# CynR and a nanobody: what each substitution does at the interface

Our target is the HTH-type transcriptional regulator CynR from Silicimonas sp., possibly one domain of it: MNPLTMKHLRYFEALARLGHFGRAAEDCAITQPALSMQIRELEEIVGAPLVERAARQIRLTALGEDFAARARDPARGRRAG

Our starting binder is a nanobody, with residues numbered sequentially along the chain shown: QVQLQESGGGLVQAGGSLRLSCKASGIIFRLYNMTWYRQAPGKERELVALITTNGFDFTVDSVKGRFTISRDNVQNTVYLEMNNLKPEDTAVYYCNAKNPKRKLNYWGQGTQVTVSS

Predicted starting complex, target first:
Amino acid sequence: MNPLTMKHLRYFEALARLGHFGRAAEDCAITQPALSMQIRELEEIVGAPLVERAARQIRLTALGEDFAARARDPARGRRAG
Amino acid sequence: QVQLQESGGGLVQAGGSLRLSCKASGIIFRLYNMTWYRQAPGKERELVALITTNGFDFTVDSVKGRFTISRDNVQNTVYLEMNNLKPEDTAVYYCNAKNPKRKLNYWGQGTQVTVSS
């Protein structure tokens, strides 16, 4: 079983919103290494990077930006308003 | 022997619809995350839509509201329903099956979708 969990979505949403691994980890009440591992597991499930690893500041990939929108509304919310 | 066989591609006018199918054999289908990718001429292959083993689905913003991914674990088939097609959707569409924990990754041969104006 390779499920995508609510934990994956919650942690990635926090990272996308806060823009910093340390602050996202604190917001989620976990260690920064634990957050980093969960993000890597999510990227393996998706099959592509969501975060640019080489950037000085935290940056999402284009796919990461799209995925962040999905993570903010995991109950299949529609984007058309 | 593992096979992913895409079908349902073709030529369609802008605004039209197609449904792609990808039938899997040789795997325990319900254990694989299924993804559709596409590759337009001169461009890199890009992820279009994903559906996980537990039914979480995701589509990229460029096709959101127009494309729907679904799976049938009885028929071992993943679908991509494509509505309101645009010329920029023209590409070869590939089916992909992943089991990341076991590091298994399989690809179909692709099906051409061509959208004329």
């Amino acid at each position: 079983m390779n499920p995508l969990t609510m934990k994956h979505l919650r942690y990635f949403e926090a990272l996308a919103r806060l823009g910093h691994f340390g602050r996202a980890a604190e917001d989620c009440a976990i260690t920064q290494p634990a957050l980093s591992m969960q993000i890597r597991e999510l990227e393996e499930i998706v099959g592509a990077p969501l975060v640019e690893r080489a950037a000085r500041q935290i940056r999402l990939t284009a796919l990461g930006e799209d995925f962040a929108a999905r993570a903010r509304d995991p109950a299949r919310g529609r984007r058309a308003g | 022997q593992v096979q992913l066989q895409e079908s349902g591609g073709g030529l369609v006018q802008a605004g039209g619809s197609l449904r792609l199918s990808c039938k899997a054999s040789g795997i325990i289908f319900r254990l694989y995350n299924m993804t559709w990718y596409r590759q337009a001429p001169g461009k890199e292959r890009e992820l279009v839509a994903l559906i996980t083993t537990n039914g979480f689905d995701f589509t990229v913003d460029s096709v959101k509201g127009r494309f729907t991914i679904s799976r049938d674990n009885v028929q071992n088939t993943v679908y991509l329903e494509m509505n309101n097609l645009k010329p920029e959707d023209t590409a070869v569409y590939y089916c992909n099956a992943k089991n990341p924990k076991r590091k298994l990754n399989y690809w179909g041969q692709g099906t051409q979708v061509t959208v004329s104006s």

Everything I say about structure or binding comes from computed models and the interface scores predicted from them; nobody has measured any of it.

1. The starting nanobody is the current lead, and the first variant is F56Y + N99S. Phe56, in CDR2, packs against the target's Leu4, Leu9, Phe67 and Arg70. Asn99, in CDR3, has no steady partner. Predicted effect on affinity, F56Y + N99S: strongly detrimental. The lead stays, and the model no longer settles on a reliable way to dock. One possible reason is that tyrosine brings a polar hydroxyl into a largely greasy contact, though the two substitutions aren't separated here.

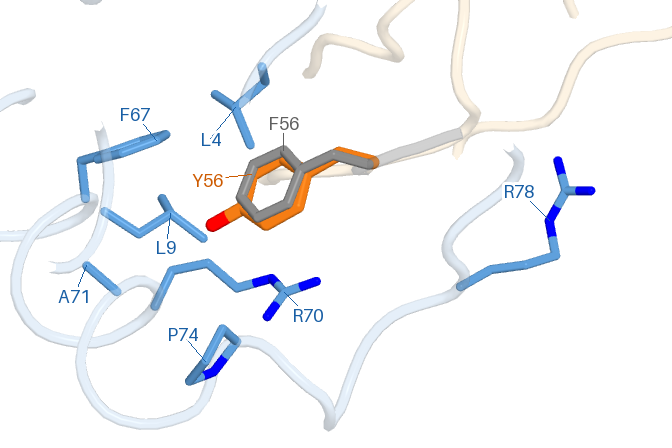
Close-up of F56Y, with the old side chain in gray, the new one in orange and the target's Leu4, Leu9, Phe67, Arg70, Ala71, Pro74 and Arg78 in blue. These views use one predicted model apiece and draw its polar contacts as dashes; the text goes by what most predictions agree on, which may be fewer bonds.

2. Next comes T52L + D57E + F58E, all in CDR2. Thr52 packs on the target's Leu4. Asp57 holds Arg70 through a backbone hydrogen bond and a salt bridge. Phe58 lies against Leu63, Asp66, Phe67 and Arg70. T52L + D57E + F58E in the binder: likely a far poorer binder than the current lead, which we keep. The docked arrangement is again uncertain. Glutamate at 58 would put a negative charge near the target's Asp66, which may contribute, but three substitutions share the result.

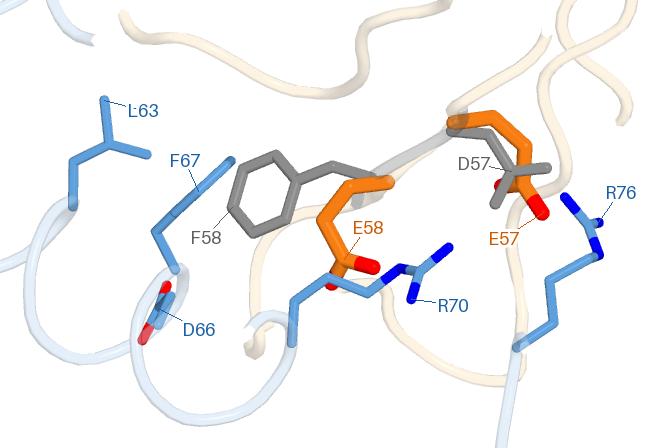
F58E and D57E laid onto the earlier design's pose, with the target's Leu63, Asp66, Phe67, Arg70 and Arg76.

3. Now a single substitution in CDR3, K101Q. Lys101 makes only slight contact with the target's Met1 and Asn2. The K101Q variant is predicted to bind the target about as well, so the lead doesn't change. In the model, Gln101 rests against Met1. Swapping one loose contact for another modest one probably leaves little to gain or lose.

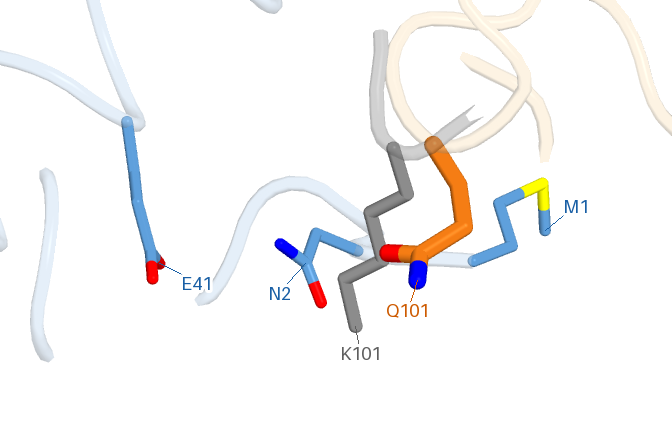
Close-up of K101Q, with the target's Met1, Asn2 and Glu41.

4. The next variant is F58D + P100M. In the current lead, Phe58 covers the target's Leu63, Asp66, Phe67 and Arg70, while Pro100, in CDR3, packs on Glu44. Predicted effect on affinity, F58D + P100M: strongly detrimental. We carry neither forward, and the model offers no trustworthy contacts to read. Aspartate is small and charged where phenylalanine is large and greasy, and it would sit near the target's own Asp66. That is a plausible cause, but P100M changes at the same time.

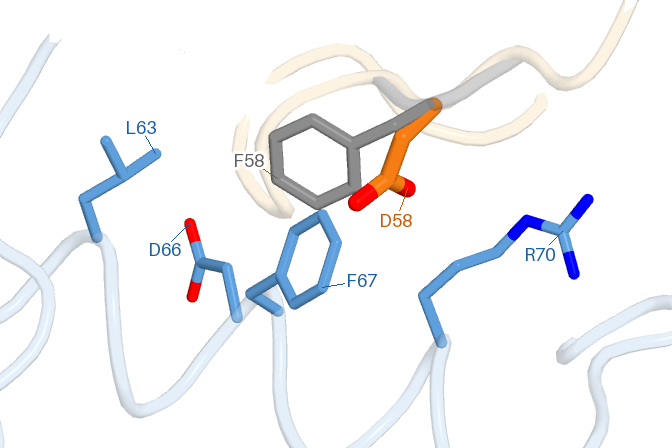
F58D laid onto the earlier design's pose, with the target's Leu63, Asp66, Phe67 and Arg70.

5. Here we change one CDR2 residue, N54I. The side chain of Asn54 hydrogen-bonds to the target's backbone at Leu4. N54I in the binder: likely a far poorer binder than the current lead, which stays in place. The docking becomes unreliable, so there are no new contacts to describe with any trust. Isoleucine's side chain cannot form hydrogen bonds, and losing that link is the likely reason. No other substitution clouds this one.

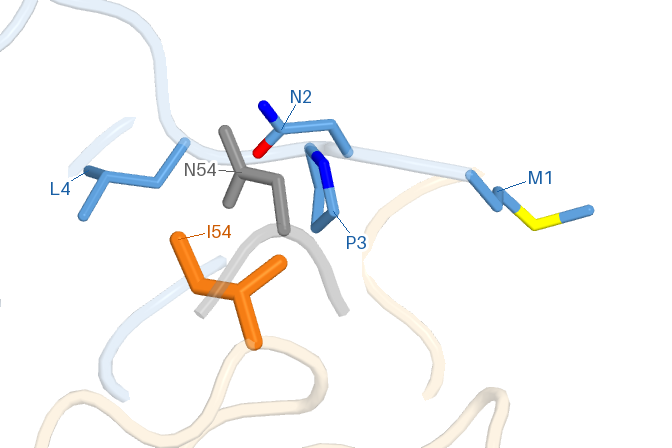
Close-up of N54I, with the target's Met1, Asn2, Pro3 and Leu4.

6. We stay in CDR2 with T53L + N54L + D57Q. Thr53 packs on the target's Met1, Asn54 makes the side-chain hydrogen bond to the backbone of Leu4, and Asp57 pairs with Arg70. The T53L + N54L + D57Q variant is predicted to bind the target much worse, and the lead is kept. Once more the model cannot place the binder dependably. Leucine at 54 cannot hydrogen-bond through its side chain, and glutamine at 57 has no charge to offer Arg70. Either could matter, and this variant cannot say which does.

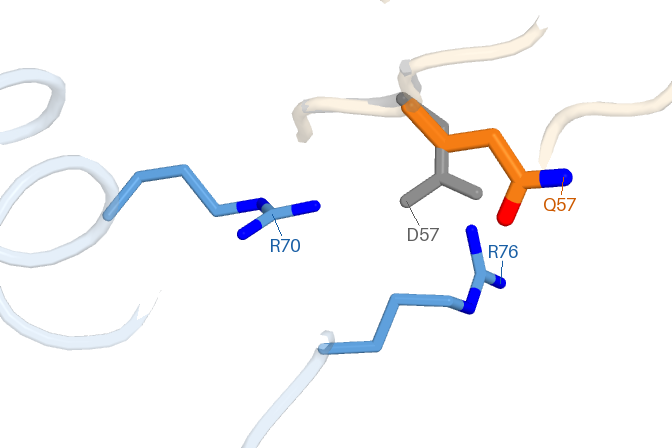
D57Q laid onto the earlier design's pose, with the target's Arg70 and Arg76.

7. This variant pairs CDR2 with CDR3: G55Y + P100S. Gly55 has no steady contact with the target, and Pro100 packs on Glu44. Predicted effect on affinity, G55Y + P100S: beneficial. Both substitutions are carried forward in a new lead. Tyr55 still finds no steady partner in this model. Ser100 keeps its packing on Glu44 and adds hydrogen bonds to the target's Asn2, from both backbone and side chain. Those polar links may explain the gain, although the pair was never split.

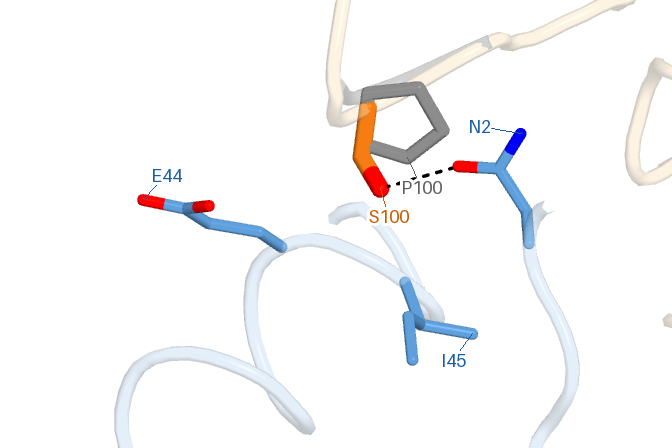
Close-up of P100S, with the target's Asn2, Glu44 and Ile45.

8. We move to CDR1 for L31D. Leu31 packs on the target's Met1. L31D in the binder: likely a better binder than the current lead. It becomes the new lead, with Asp31 carried forward. The contacts don't explain why. Asp31 only grazes Met1, and elsewhere the binder's Lys103 loses its salt bridge to the target's Glu44. The substitution is isolated, so the predicted gain belongs to it, but I can't give you a cause from the interface.

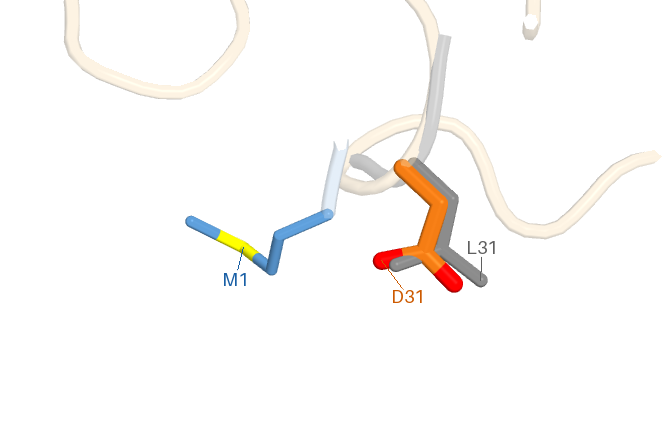
Close-up of L31D, with the target's Met1.

9. Now we revisit two positions with Y55F + S100I. In the current lead's model, Tyr55 packs on the target's Arg79 and Ala80, while Ser100 hydrogen-bonds to Asn2 and packs on Glu44. The Y55F + S100I variant is predicted to bind the target worse, so Tyr55 and Ser100 remain. Phe55 makes only slight contact with Arg78. Ile100 packs on Asn2, Glu44 and Ile45 but gives up the hydrogen bond. Perhaps the extra greasy contact doesn't repay that loss, though Y55F may share the blame.

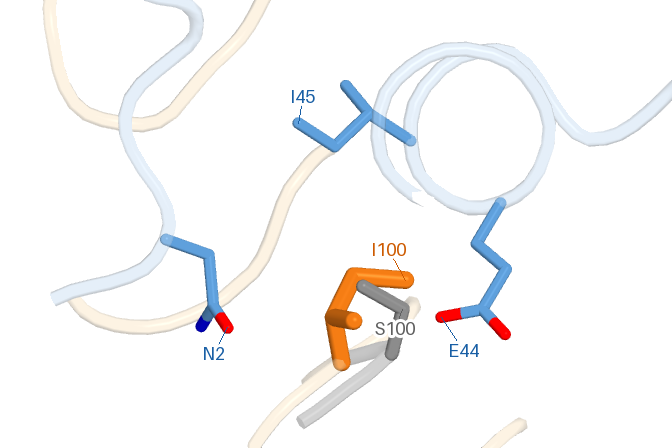
Close-up of S100I, with the target's Asn2, Glu44 and Ile45.

10. Back in CDR1, we try I28T. Ile28 has no steady contact with the target. Predicted effect on affinity, I28T: none expected. The lead is unchanged, and Ile28 stays. Thr28 doesn't reach the target either, which probably explains why exchanging a greasy residue for a more polar one makes no difference here.

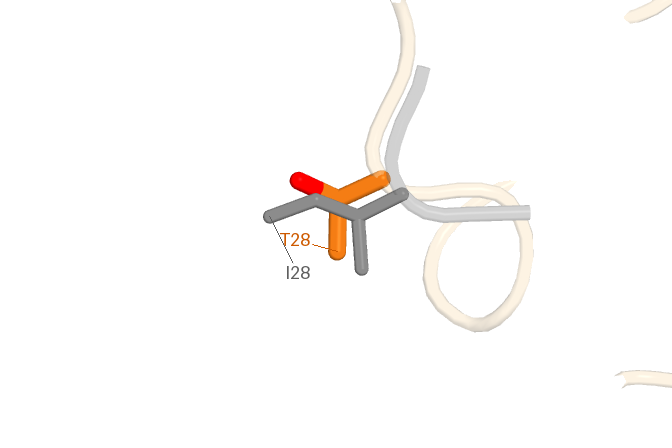
Close-up of I28T, where no target residue is close enough to be drawn.

11. The next substitution is D57E, this time alone. Asp57 makes a backbone hydrogen bond and a salt bridge to the target's Arg70. D57E in the binder: likely on par with the current lead, which is retained. Glu57 keeps the backbone hydrogen bond, but the salt bridge no longer appears in the model. The negative charge is still there, near an arginine, and together with the backbone link that may be enough to hold the prediction level.

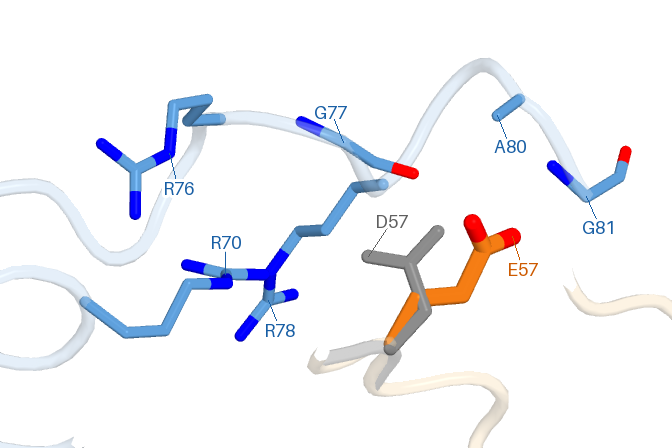
Close-up of D57E, with the target's Arg70, Arg76, Gly77, Arg78, Ala80 and Gly81.

12. Here we have N33T + K98R + K101S. Asn33, in CDR1, hydrogen-bonds through its side chain to the target's backbone at Asn2. In CDR3, Lys98 lightly touches Glu44 and Gly47, and Lys101 lightly touches Met1 and Asn2. The N33T + K98R + K101S variant is predicted to bind the target better, and all three substitutions go into the new lead. Thr33 merely brushes Ile45, so one hydrogen bond is gone. Arg98, however, hydrogen-bonds through its side chain to the backbone of Glu44 and packs on Gly47, while Ser101 bonds to Asn2 through both backbone and side chain. These new polar links may outweigh the lost one, but the three effects remain tangled.

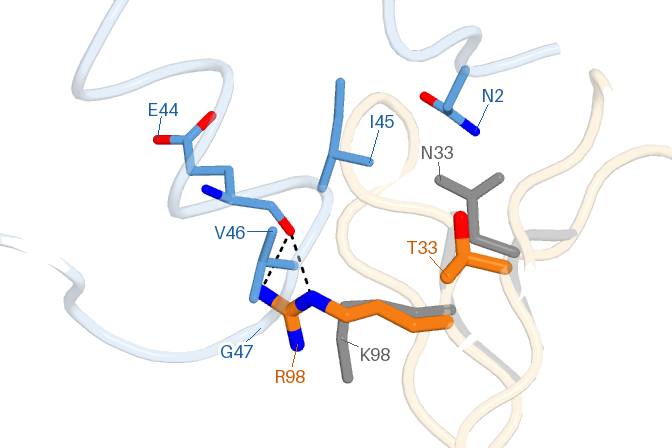
Close-up of K98R and N33T, with the target's Asn2, Glu44, Ile45, Val46 and Gly47.

13. We return to CDR2 with L50N + F56R. Leu50 packs on the target's Val46, and Phe56 on Leu4, Leu9, Phe67 and Arg70. Predicted effect on affinity, L50N + F56R: strongly detrimental. The lead holds, and the variant has no dependable docked arrangement. Arginine at 56 would bring positive charge towards the target's Arg70, and asparagine at 50 would set a polar group against Val46. Both are plausible problems, and the variant doesn't rank them.

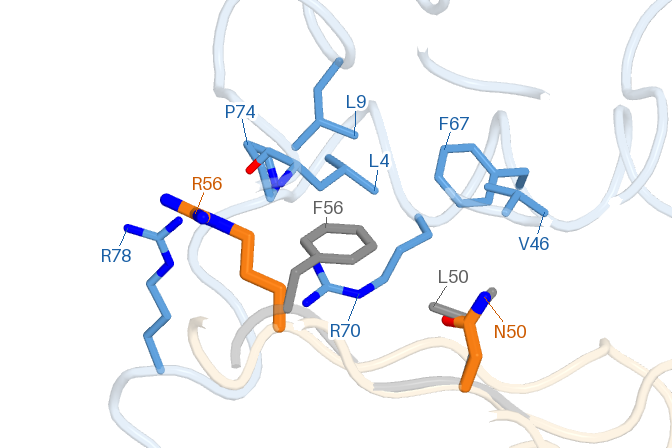
F56R and L50N laid onto the earlier design's pose, with the target's Leu4, Leu9, Val46, Phe67, Arg70, Pro74 and Arg78.

14. Next is T53V + F58L, again in CDR2. Thr53 packs on the target's Met1, and Phe58 on Leu63, Asp66, Phe67 and Arg70. T53V + F58L in the binder: likely a far poorer binder than the current lead, so neither is adopted. This time there are contacts to examine. Val53 packs on Met1 and Pro3. Leu58 still meets Phe67 and Arg70 but loses Leu63 and Asp66, and the binder's Asp61 stops packing on Asp66. Leucine is smaller and has no aromatic ring, so it may fill this site poorly, with the caveat that T53V came along.

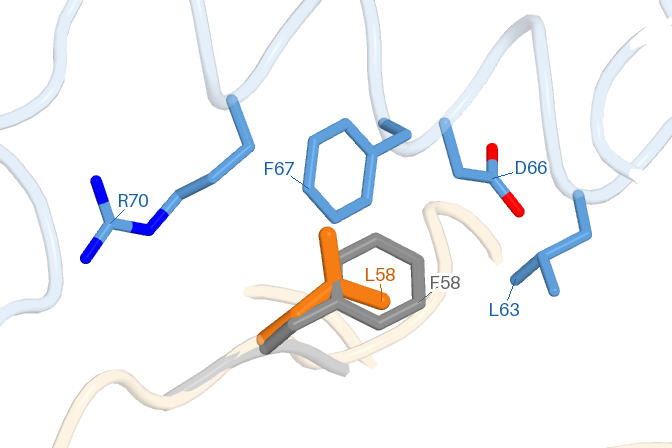
Close-up of F58L, with the target's Leu63, Asp66, Phe67 and Arg70.

15. Now N54Y on its own. Asn54 packs on the target's Pro3, and its side chain hydrogen-bonds to the backbone of Leu4. The N54Y variant is predicted to bind the target much worse, and Asn54 stays in the lead. Tyr54 packs on Met1 and Pro3, and Ser101 gains packing on Met1 and Asn2, yet the hydrogen bond to Leu4 disappears. The likely lesson is that added bulk doesn't replace that polar link.

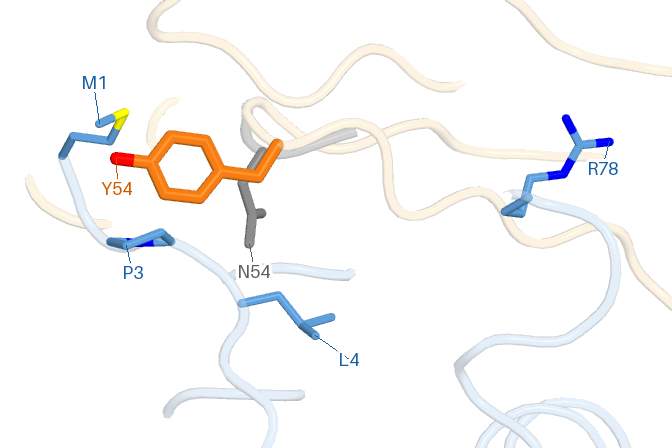
Close-up of N54Y, with the target's Met1, Pro3, Leu4 and Arg78.

16. In CDR3 we test R98G. Arg98 hydrogen-bonds through its side chain to the target's backbone at Glu44 and packs on Gly47. Predicted effect on affinity, R98G: strongly detrimental. Arg98 is kept, since the model loses its grip on how the variant docks. Glycine has no side chain to make either contact, which is probably the reason, and nothing else changes here.

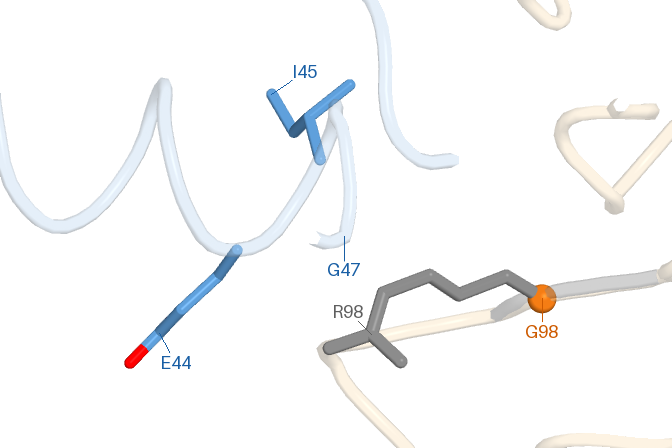
R98G laid onto the earlier design's pose, with the target's Glu44, Ile45 and Gly47.

17. The next pair is L50I + N54Q. Leu50 packs on the target's Val46; Asn54 packs on Pro3 and hydrogen-bonds to the backbone of Leu4. L50I + N54Q in the binder: likely a far poorer binder than the current lead, which we keep. No reliable docking emerges. Both replacements are chemically close to the originals. Glutamine is longer than asparagine and isoleucine is shaped differently from leucine, so fit may be at fault, but we can't tell at which position.

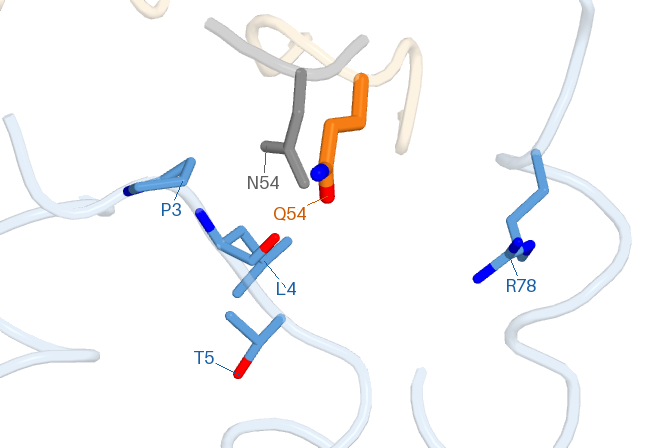
Close-up of N54Q, with the target's Pro3, Leu4, Thr5 and Arg78.

18. This variant is D31H + L50E + F56I. Asp31 just touches the target's Met1, Leu50 packs on Val46, and Phe56 on Leu4, Leu9, Phe67 and Arg70. The D31H + L50E + F56I variant is predicted to bind the target much worse, and nothing is carried forward. The docked arrangement is unreliable. Glutamate would place a charge against greasy Val46, and isoleucine lacks the aromatic ring of Phe56. Either could contribute; the variant cannot divide the loss.

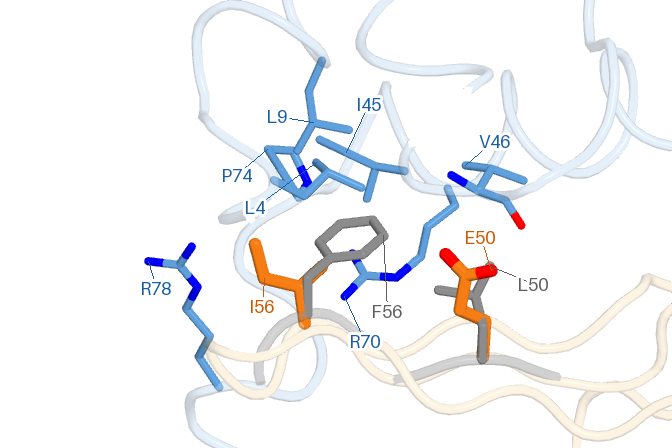
F56I and L50E laid onto the earlier design's pose, with the target's Leu4, Leu9, Ile45, Val46, Arg70, Pro74 and Arg78.

19. Finally, F56T alone. Phe56 packs on the target's Leu4, Leu9, Phe67 and Arg70. Predicted effect on affinity, F56T: strongly detrimental. Phe56 stays, and the model finds no dependable placement for the variant. Threonine is smaller, more polar and not aromatic, so it probably cannot cover the same surface.

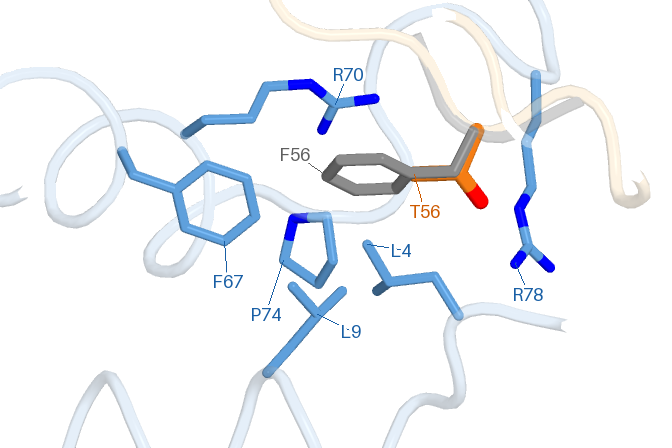
F56T laid onto the earlier design's pose, with the target's Leu4, Leu9, Phe67, Arg70, Pro74 and Arg78.

The overall best is therefore the lead formed by N33T + K98R + K101S, on top of G55Y + P100S and L31D. It is predicted to bind far better than the starting nanobody, and its modelled interface is confident: QVQLQESGGGLVQAGGSLRLSCKASGIIFRDYTMTWYRQAPGKERELVALITTNYFDFTVDSVKGRFTISRDNVQNTVYLEMNNLKPEDTAVYYCNARNSSRKLNYWGQGTQVTVSS

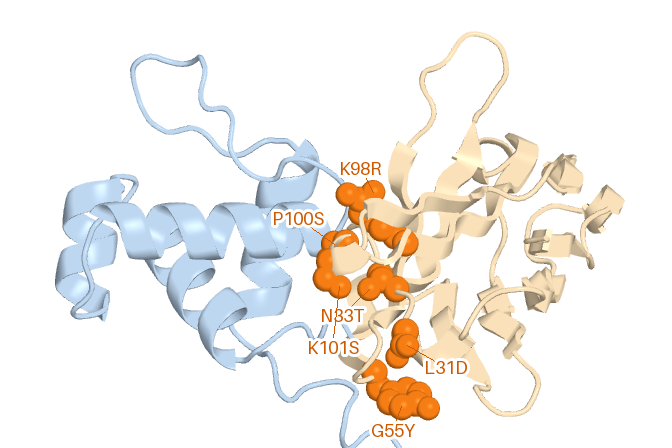
The whole final complex, with the target in pale blue, the binder in pale orange and the side chains that differ from the start as orange spheres.

So what does this target want from a binder? The predictions favor a greasy, aromatic center in CDR2. Phe56 covers Leu4, Leu9, Phe67 and Arg70, and every replacement tried there is predicted to do far worse, including threonine on its own. Phe58 looks similar: acids and leucine all fail there, though always in company. Leu50 against Val46 also seems worth keeping, with the same caveat.

Beside that center, position 54 wants asparagine, whose side chain reaches the backbone of Leu4. Isoleucine and tyrosine each fail alone, so avoid trading that hydrogen bond for bulk. At 57, an acid facing Arg70 is favored. Aspartate and glutamate come out level, while glutamine appears only in a failing trio.

In CDR3, the predictions favor polar side chains that can reach the target. Arginine at 98 suits the backbone of Glu44, and removing its side chain is costly. Serines at 100 and 101 suit Asn2, although their gains arrived alongside other substitutions, and glutamine at 101 merely matched the original lysine. At 31, aspartate beats leucine for reasons the contacts don't show. Position 28 sits clear of the target and leaves room to vary.